The surface this binder covers is a stretch of beta strands and neighbouring loops on a cupredoxin domain-containing protein from Sphaerotilaceae. It mixes acidic glutamates with nonpolar side chains and small glycines. The binder is a helical minibinder of 86 residues.

Target sequence: MRRPVSWRRAAALLTLLMAPLGACRAELPGALLVLQNGRISPAQLELPAGQRLKLRLQNKGPGPIEFENLDLRIEKVLAEGGESFVVLAPMRPGRYRFVDEFHPDTGVFDLVIR

Starting design: FRRMRRVLREMREGRYKSRRRFKRAIIRALIEDIREAIIAAGGNGRYNQANHDIFSFYAMEARRLYDEERRRNPELFAGEEEDDEQ

This is the structural model for those sequences.
């Protein structure tokens, strides 16, 4: 009798406190890049300066890709069907070009940081 | 990793005058060597994160070895100077 009532009141209070904890989960701002048929979609993206960013990569193929920007020291290689990500340190405003080194003529992605 | 070893041997013989051509060859070799290892272990050839990490390690190491060999044996890499190409 004492235990069931105290437990239910304590559970209700804990439930209320837990709801804000669930809402405190933060995710890095980012985007999904799909590499397919020698092209990167979207071909251009604008993201804010001064914060960490996460770019998710999906290689739909055919063949391997290498998502590269040497100035940022980014070289990510994926086999066909591979998925990965890169996390970018906070960057200055500017335009940063990434190239798929296996499809350099068509596999271009421009990241515009403002 | 027989394909990776073959590409490294060819590199030491001077068959890769261009860093870009070596990079492409070693990446393709590693991709297939790791895929075959996954299949041989009973997998379906799909990379998990650990396979990508192993790939990235060997790809970086192979590129370091190329740069070292080019510096130590420049004659093997002569004839394709990076001078004019931008």
């Amino acid at each position: 009798m004492r235990r069931p009532v105290s437990w239910r009141r304590a559970a209700a209070l804990l439930t209320l406190l837990m709801a804000p904890l669930g809402a405190c989960r933060a995710e890095l701002p980012g985007a999904l890049l799909v590499l397919q048929n020698g092209r990167i979609s979207p071909a251009q993206l604008e993201l804010p300066a001064g914060q960490r960013l996460k770019l998710r990569l999906q290689n739909k193929g055919p063949g391997p890709i290498e998502f590269e920007n040497l100035d940022l020291r980014i070289e990510k290689v994926l086999a066909e069907g591979g998925e990965s990500f890169v996390v970018l340190a906070p960057m200055r405003p500017g335009r940063y070009r990434f190239v798929d080194e296996f499809h350099p003529d068509t596999g271009v992605f421009d990241l515009v940081i403002r | 990793f027989r394909r990776m070893r073959r590409v490294l041997r060819e590199m030491r013989e001077g068959r890769y005058k261009s860093r870009r051509r070596f990079k492409r060859a070693i990446i393709r070799a590693l991709i297939e060597d790791i895929r075959e290892a996954i299949i041989a272990a009973g997998g379906n050839g799909r990379y998990n994160q650990a396979n990508h990490d192993i790939f990235s390690f060997y790809a970086m190491e192979a590129r370091r070895l190329y740069d070292e060999e080019r510096r130590r044996n420049p004659e093997l890499f002569a004839g394709e100077e990076e001078d004019d190409e931008q």

Every structure and every change in binding described here is computed, not measured. Each trial mutates the best design so far and is judged against it. At the outset that is the starting design, which has no reliably predicted position on the target.

## Trial 1: H52R

Q: The binder's His52 sits in helix 3, with no contacts that can yet be trusted. What does H52R do to binding?

A: It impairs predicted binding. The longer, positively charged arginine still leaves the binder without a dependable placement, so no contact explains the loss. His52 stays.

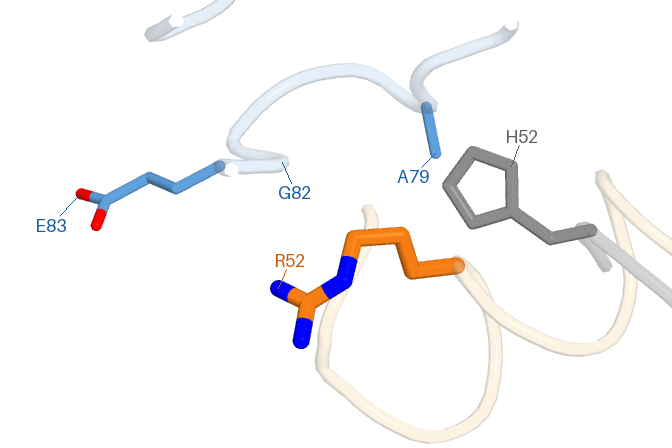
H52R near target Ala79, Gly82 and Glu83, with the old binder overlaid on the new pose, the old side chain gray, the new one orange and target residues blue. These views use one predicted model apiece and draw its polar contacts as dashes; some don't hold up in repeat predictions, and the text doesn't count them.

## Trial 2: K23R+I27Q

Q: Lys23 and Ile27 lie in the binder's helix 2, their partners unknown. How does K23R+I27Q affect affinity?

A: Predicted affinity decreases, and the placement remains uncertain. One mutation keeps a positive charge while the other makes a nonpolar position polar, but their effects cannot be separated. Neither is kept.

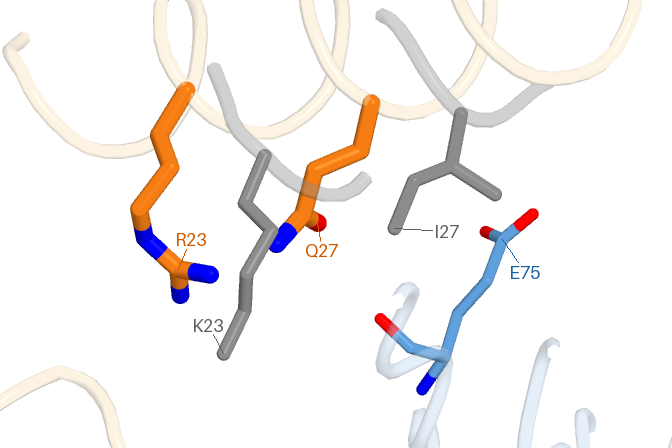
K23R+I27Q near target Glu75, with the old binder overlaid on the new pose.

## Trial 3: K23N+I31A

Q: Like Lys23, Ile31 of the binder's helix 2 has no established partner. Does binding rise after K23N+I31A?

A: No, it is predicted to stay about flat, and the starting design stands. With neither version docked convincingly, removing a charge and trimming a nonpolar side chain says little about either position.

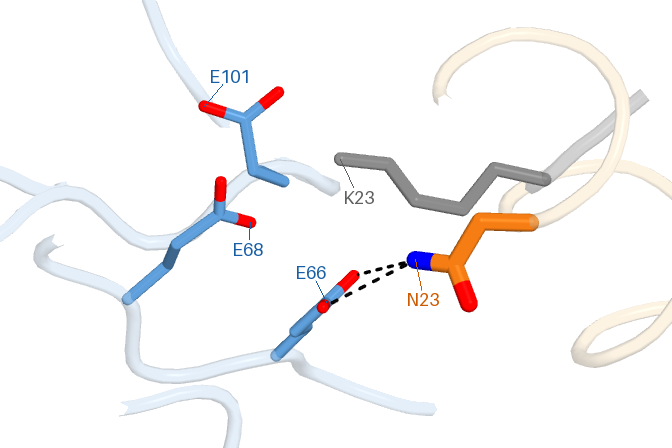
K23N with target Glu66, Glu68 and Glu101.

## Trial 4: R63I

Q: The binder's Arg63 is in helix 3, its contacts also unresolved. What does R63I do to binding?

A: It greatly improves predicted binding, and this becomes the best design so far. The binder now takes a definite position, with Ile63 just grazing target Glu66, Glu75 and Val77.

Such light contact hardly accounts for so large a gain. Isoleucine may instead help the binder's helices pack into a shape that fits the target. Giving up a positive charge can evidently be favorable even beside glutamates.

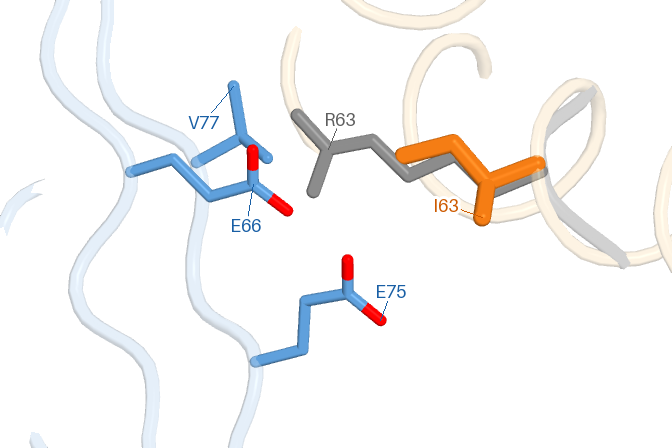
R63I with target Glu66, Glu75 and Val77, the old binder overlaid on the new pose.

## Trial 5: R46K

Q: Arg46, in a binder loop, makes no lasting contact with the target. What is the effect of R46K on affinity?

A: There is no discernible effect on predicted affinity. Lys46 finds no regular partner either, and exchanging one flexible, positive side chain for another probably changes little here. Arg46 remains.

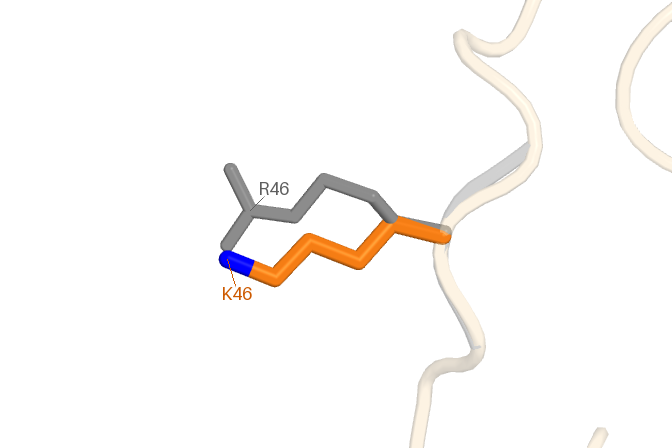
R46K, with the old binder overlaid on the new pose and no target residue near enough to show.

## Trial 6: R19S

Q: Arg19, in the binder's helix 2, forms a salt bridge with target Glu75. Does binding rise after R19S?

A: No, predicted binding falls steeply, and the binder loses its well-defined position. Serine is short and neutral, so it cannot replace arginine's reach or charge. The salt bridge probably helps anchor helix 2, and Arg19 is retained.

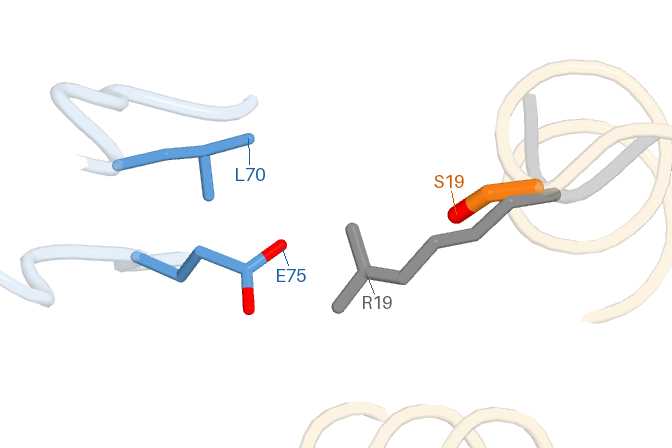
R19S with target Leu70 and Glu75.

## Trial 7: Y47F+Y58L

Q: The binder's loop residue Tyr47 rests against target Ala79, while Tyr58 in helix 3 has no consistent target partner. What does Y47F+Y58L do to binding?

A: It improves modelled binding, and both mutations join R63I. Phe47 still rests on Ala79, Leu58 stays out of the interface, and the binder's Ile31 gains a contact with that same alanine.

Dropping tyrosine's hydroxyl may suit alanine's nonpolar methyl group, or leucine may adjust packing within the binder. Neither mutation is tested alone, so the credit belongs to the pair.

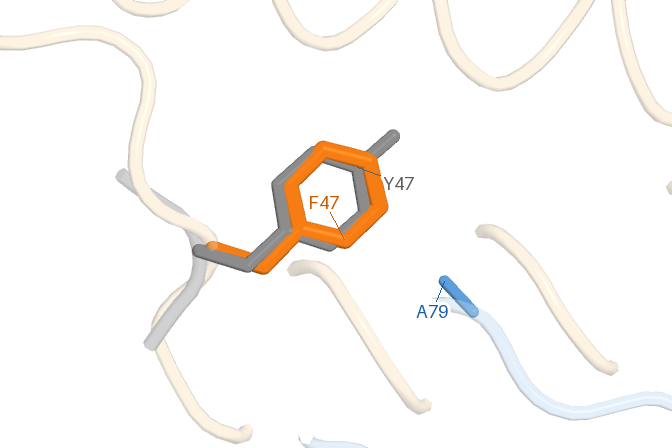
Y47F with target Ala79.

## Trial 8: S56P

Q: Ser56, in the binder's helix 3, hydrogen bonds to the backbone of target Val77. How does S56P affect affinity?

A: Computed affinity increases, and S56P is carried forward. The hydrogen bond gives way to packing between the proline ring and Val77. Proline often disrupts a helix, but here a nonpolar fit against valine seems to outweigh that risk and the lost bond.

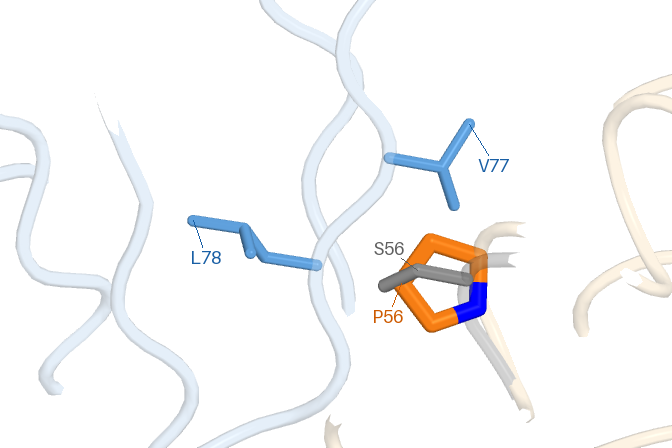
S56P with target Val77 and Leu78.

## Trial 9: R28M

Q: Arg28, in the binder's helix 2, only brushes target Phe102. Does binding rise after R28M?

A: No, it falls sharply in the prediction. Met28 does nestle against target Pro64 and Phe102, but the binder shifts. Its Arg20, Gln49 and His52 pick up target Pro104, Phe85 and Leu78, respectively. Meanwhile its Arg19 loses the salt bridge to Glu75, its Lys23 stops packing against Glu66, and its Ile27 leaves Pro64.

A closer local fit appears to come at the expense of more valuable helix 2 contacts. Arg28 stays.

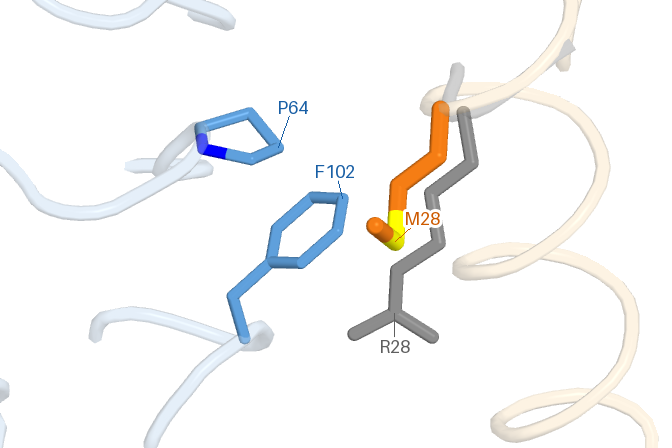
R28M with target Pro64 and Phe102.

## Trial 10: F1M

Q: Phe1, in the loop that begins the binder, has no persistent hold on the target. What does F1M do to binding?

A: It severely impairs predicted binding and is discarded. Met1 does not engage the target either, yet the binder moves. Its Gln49 meets target Ser84 and Phe85, and its His52 trades Gly81 for Leu78. Binder Arg19 and Ile27 again part from Glu75 and Pro64. Those losses may explain the drop, though the contacts do not show how position 1 causes them.

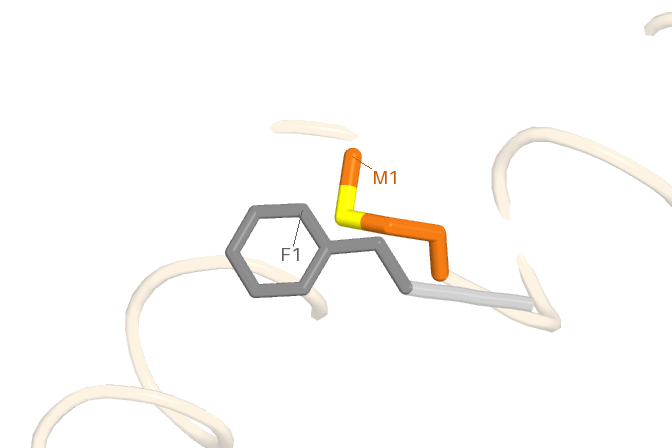
F1M, with no target residue close enough to draw.

## Trial 11: A50E+I54L

Q: Ala50 and Ile54 are in the binder's helix 3, neither in regular contact with the target. What is the effect of A50E+I54L on affinity?

A: Expected affinity is essentially unchanged. Neither the added negative charge nor the differently branched nonpolar side chain finds a target partner, and the pair is not adopted.

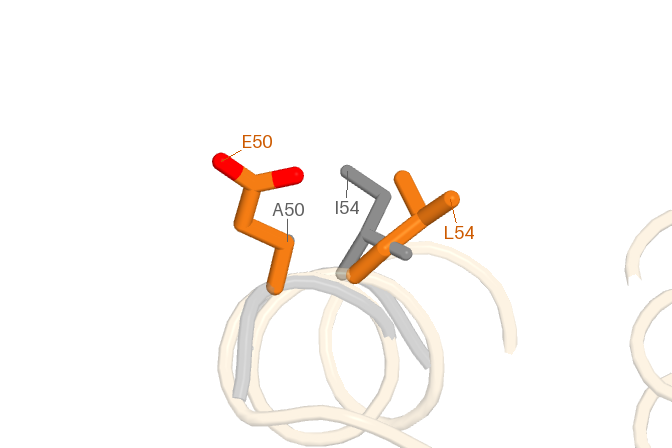
A50E+I54L, with no target residue within drawing range.

## Trial 12: F1M+N51Q

Q: The binder's terminal Phe1 and its helix 3 residue Asn51 both lack stable target contacts. Does binding rise after F1M+N51Q?

A: No, modelled binding falls, so both are left behind. The new side chains remain off the interface, but binder Phe55 loses its packing against target Leu78, suggesting an indirect disturbance of helix 3. The decline is milder than with F1M alone.

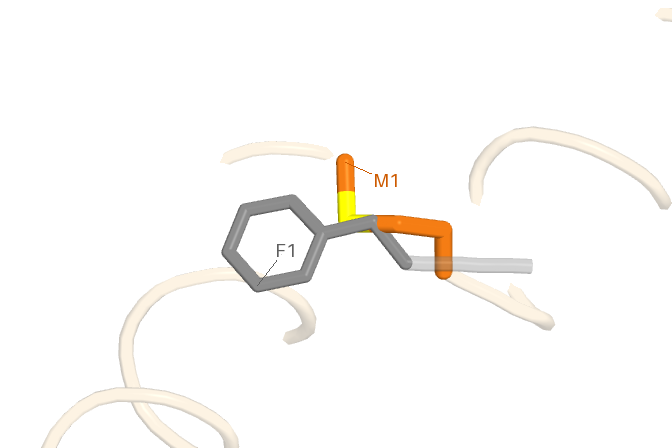
F1M from the F1M+N51Q pair, with no target residue near enough to show.

## Trial 13: E61S

Q: Glu61, in the binder's helix 3, has no sustained contact with the target. What does E61S do to binding?

A: It strongly impairs predicted binding. Ser61 has no target partner either, so the contacts offer no explanation. Glutamate favors a helix more than serine does and can pair with the binder's own positive residues, so it may support the fold. Glu61 is kept.

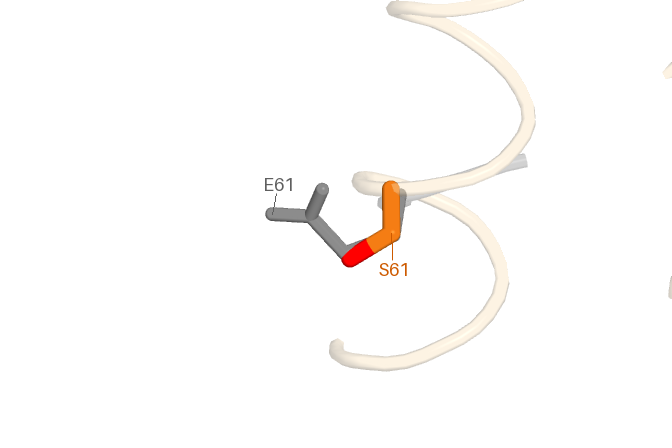
E61S, with the old binder overlaid on the new pose and no target residue close enough to draw.

## Trial 14: N51Q

Q: The binder's Asn51 sits in helix 3 without a regular target partner. How does N51Q alone affect affinity?

A: Predicted affinity decreases, and Asn51 stays. Glutamine carries the same amide on a longer arm and gains no contact, leaving the cause unclear. Since adding it softens the damage from F1M, its effect seems to depend on the rest of the sequence.

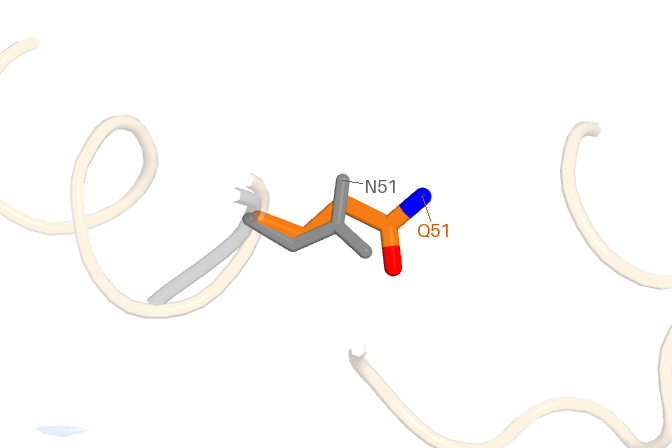
N51Q, with no target residue within drawing range.

## Trial 15: M4V

Q: Met4 lies in the binder's helix 1 and does not consistently touch the target. Does binding rise after M4V?

A: No, computed binding falls a long way, and the mutation is dropped. Val4 is also outside the interface. Valine is shorter and branches close to the backbone, so it may weaken the helix or its packing, though no target contact confirms this.

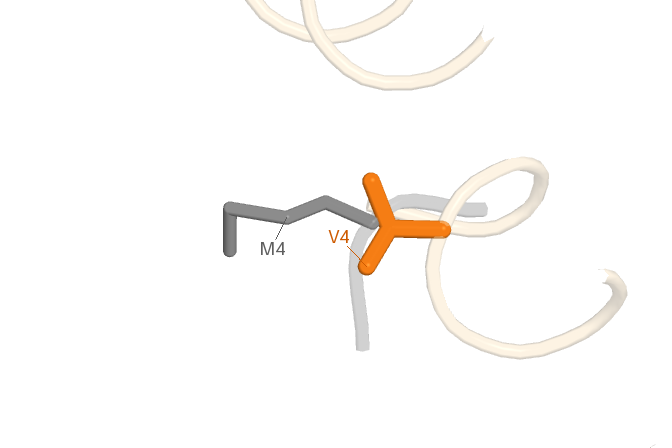
M4V, with no target residue near enough to show.

## Trial 16: I54L

Q: Ile54, in the binder's helix 3, makes no lasting target contact. What does I54L do to binding on its own?

A: It has no appreciable effect on predicted binding. Leu54 likewise leaves the target alone, and its matching size and nonpolar character probably let it fill the same role. The best design so far keeps Ile54.

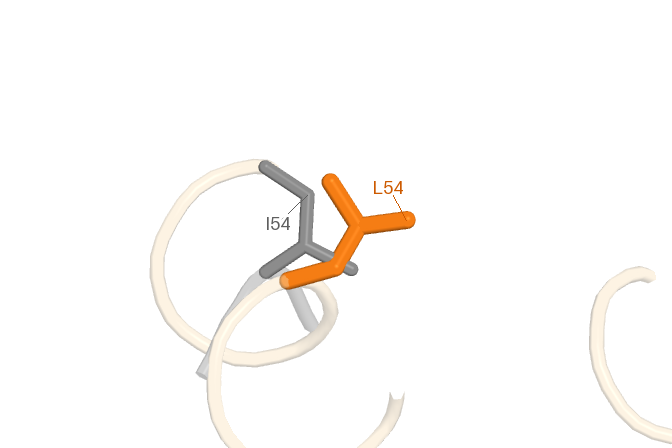
I54L, with no target residue close enough to draw.

## Trial 17: A50E

Q: The binder's Ala50, also in helix 3, has no settled target partner. What is the effect of A50E alone on affinity?

A: Predicted affinity decreases greatly, so Ala50 remains. Glu50 forms no stable contact, but the binder repositions. Its His52 packs against target Leu78 and hydrogen bonds to the Ala79 backbone. Its Arg19 and Lys23 lose their salt bridges to Glu75 and Glu68, and Lys23 no longer lies against Glu66.

The broken charge pairs probably matter. Simple repulsion from an acidic target is not a sufficient explanation, however, because the same glutamate is tolerated alongside I54L.

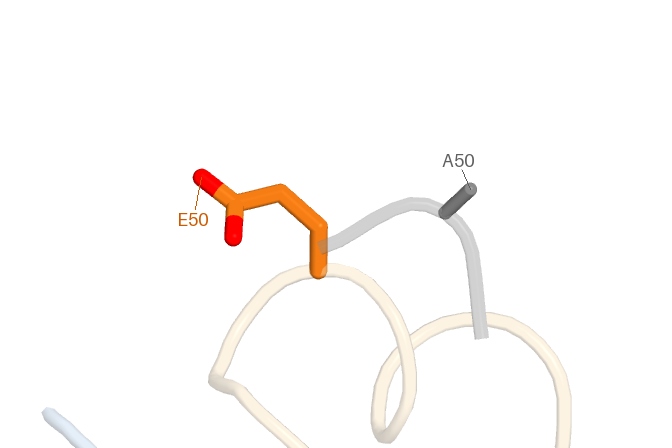
A50E, with no target residue within drawing range.

## Trial 18: A59F

Q: Ala59, in the binder's helix 3, makes glancing contact with target Val77. Does binding rise after A59F?

A: No, it is predicted to fall. Phe59 packs more fully against Val77, but the neighbouring binder residue Met60 loses its contact with target Glu75. The bulky ring may prop this part of the helix away from the surface. Ala59 stays.

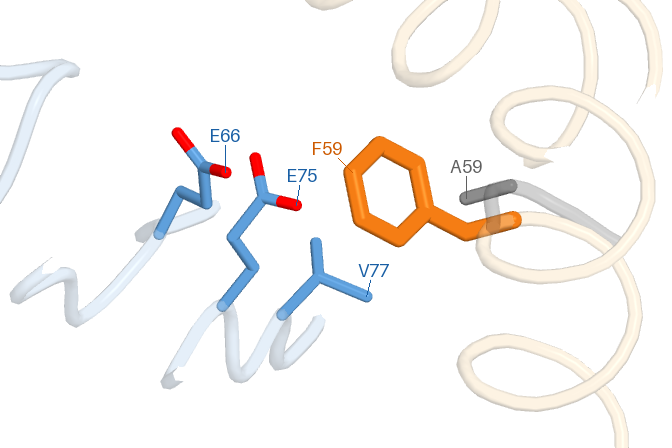
A59F with target Glu66, Glu75 and Val77.

## What this target wants

The best design overall is R63I+Y47F+Y58L+S56P. It is predicted to bind far better than the starting design, with a confidently modelled interface.

Final sequence: FRRMRRVLREMREGRYKSRRRFKRAIIRALIEDIREAIIAAGGNGRFNQANHDIFPFLAMEAIRLYDEERRRNPELFAGEEEDDEQ

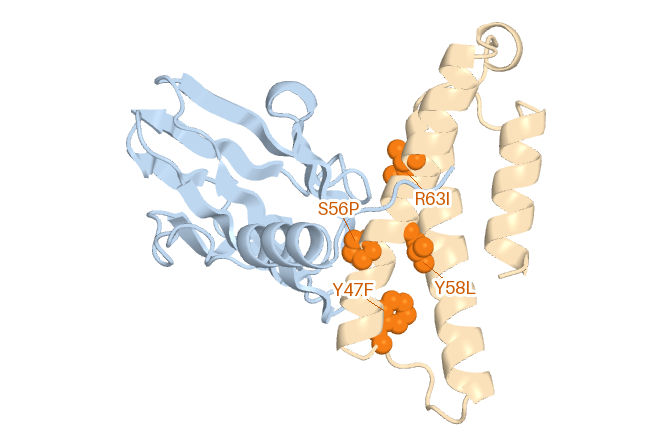
The whole final complex, with the target pale blue, the binder pale orange and side chains that differ from the start as orange spheres.

The predictions favor long, positive side chains where the binder's helix 2 faces the target's glutamates. Binder Arg19 forms a salt bridge with Glu75, Arg20 with Glu101, and Lys23 with Glu66, Glu68 and Glu75. Of these binder residues, only Arg19 is tested in isolation. Binder Arg24 adds hydrogen bonds to the backbone of target Glu101 and Phe102 and leans on Phe102.

They also favor nonpolar side chains over the adjoining patch. Binder Ile27 covers target Pro64, Val77 and Phe102, and binder Ile31 ends up on Pro64. From the binder's loop and helix 3, Phe47 meets Ala79, Phe55 spans Val77, Leu78 and Ala79, and Pro56 sits on Val77. Binder His52 lies over target Gly81 and Gly82, and binder Met60 against Glu75. At the edge, isoleucine is strongly preferred to arginine at binder position 63.

The predictions argue against serine at binder position 19, and against extra packing that displaces existing contacts, as with methionine at 28 or phenylalanine at 59. They also favor keeping the binder's Phe1, Met4, Ala50, Asn51 and Glu61, where a mutation can weaken modelled binding without making any lasting contact with the target.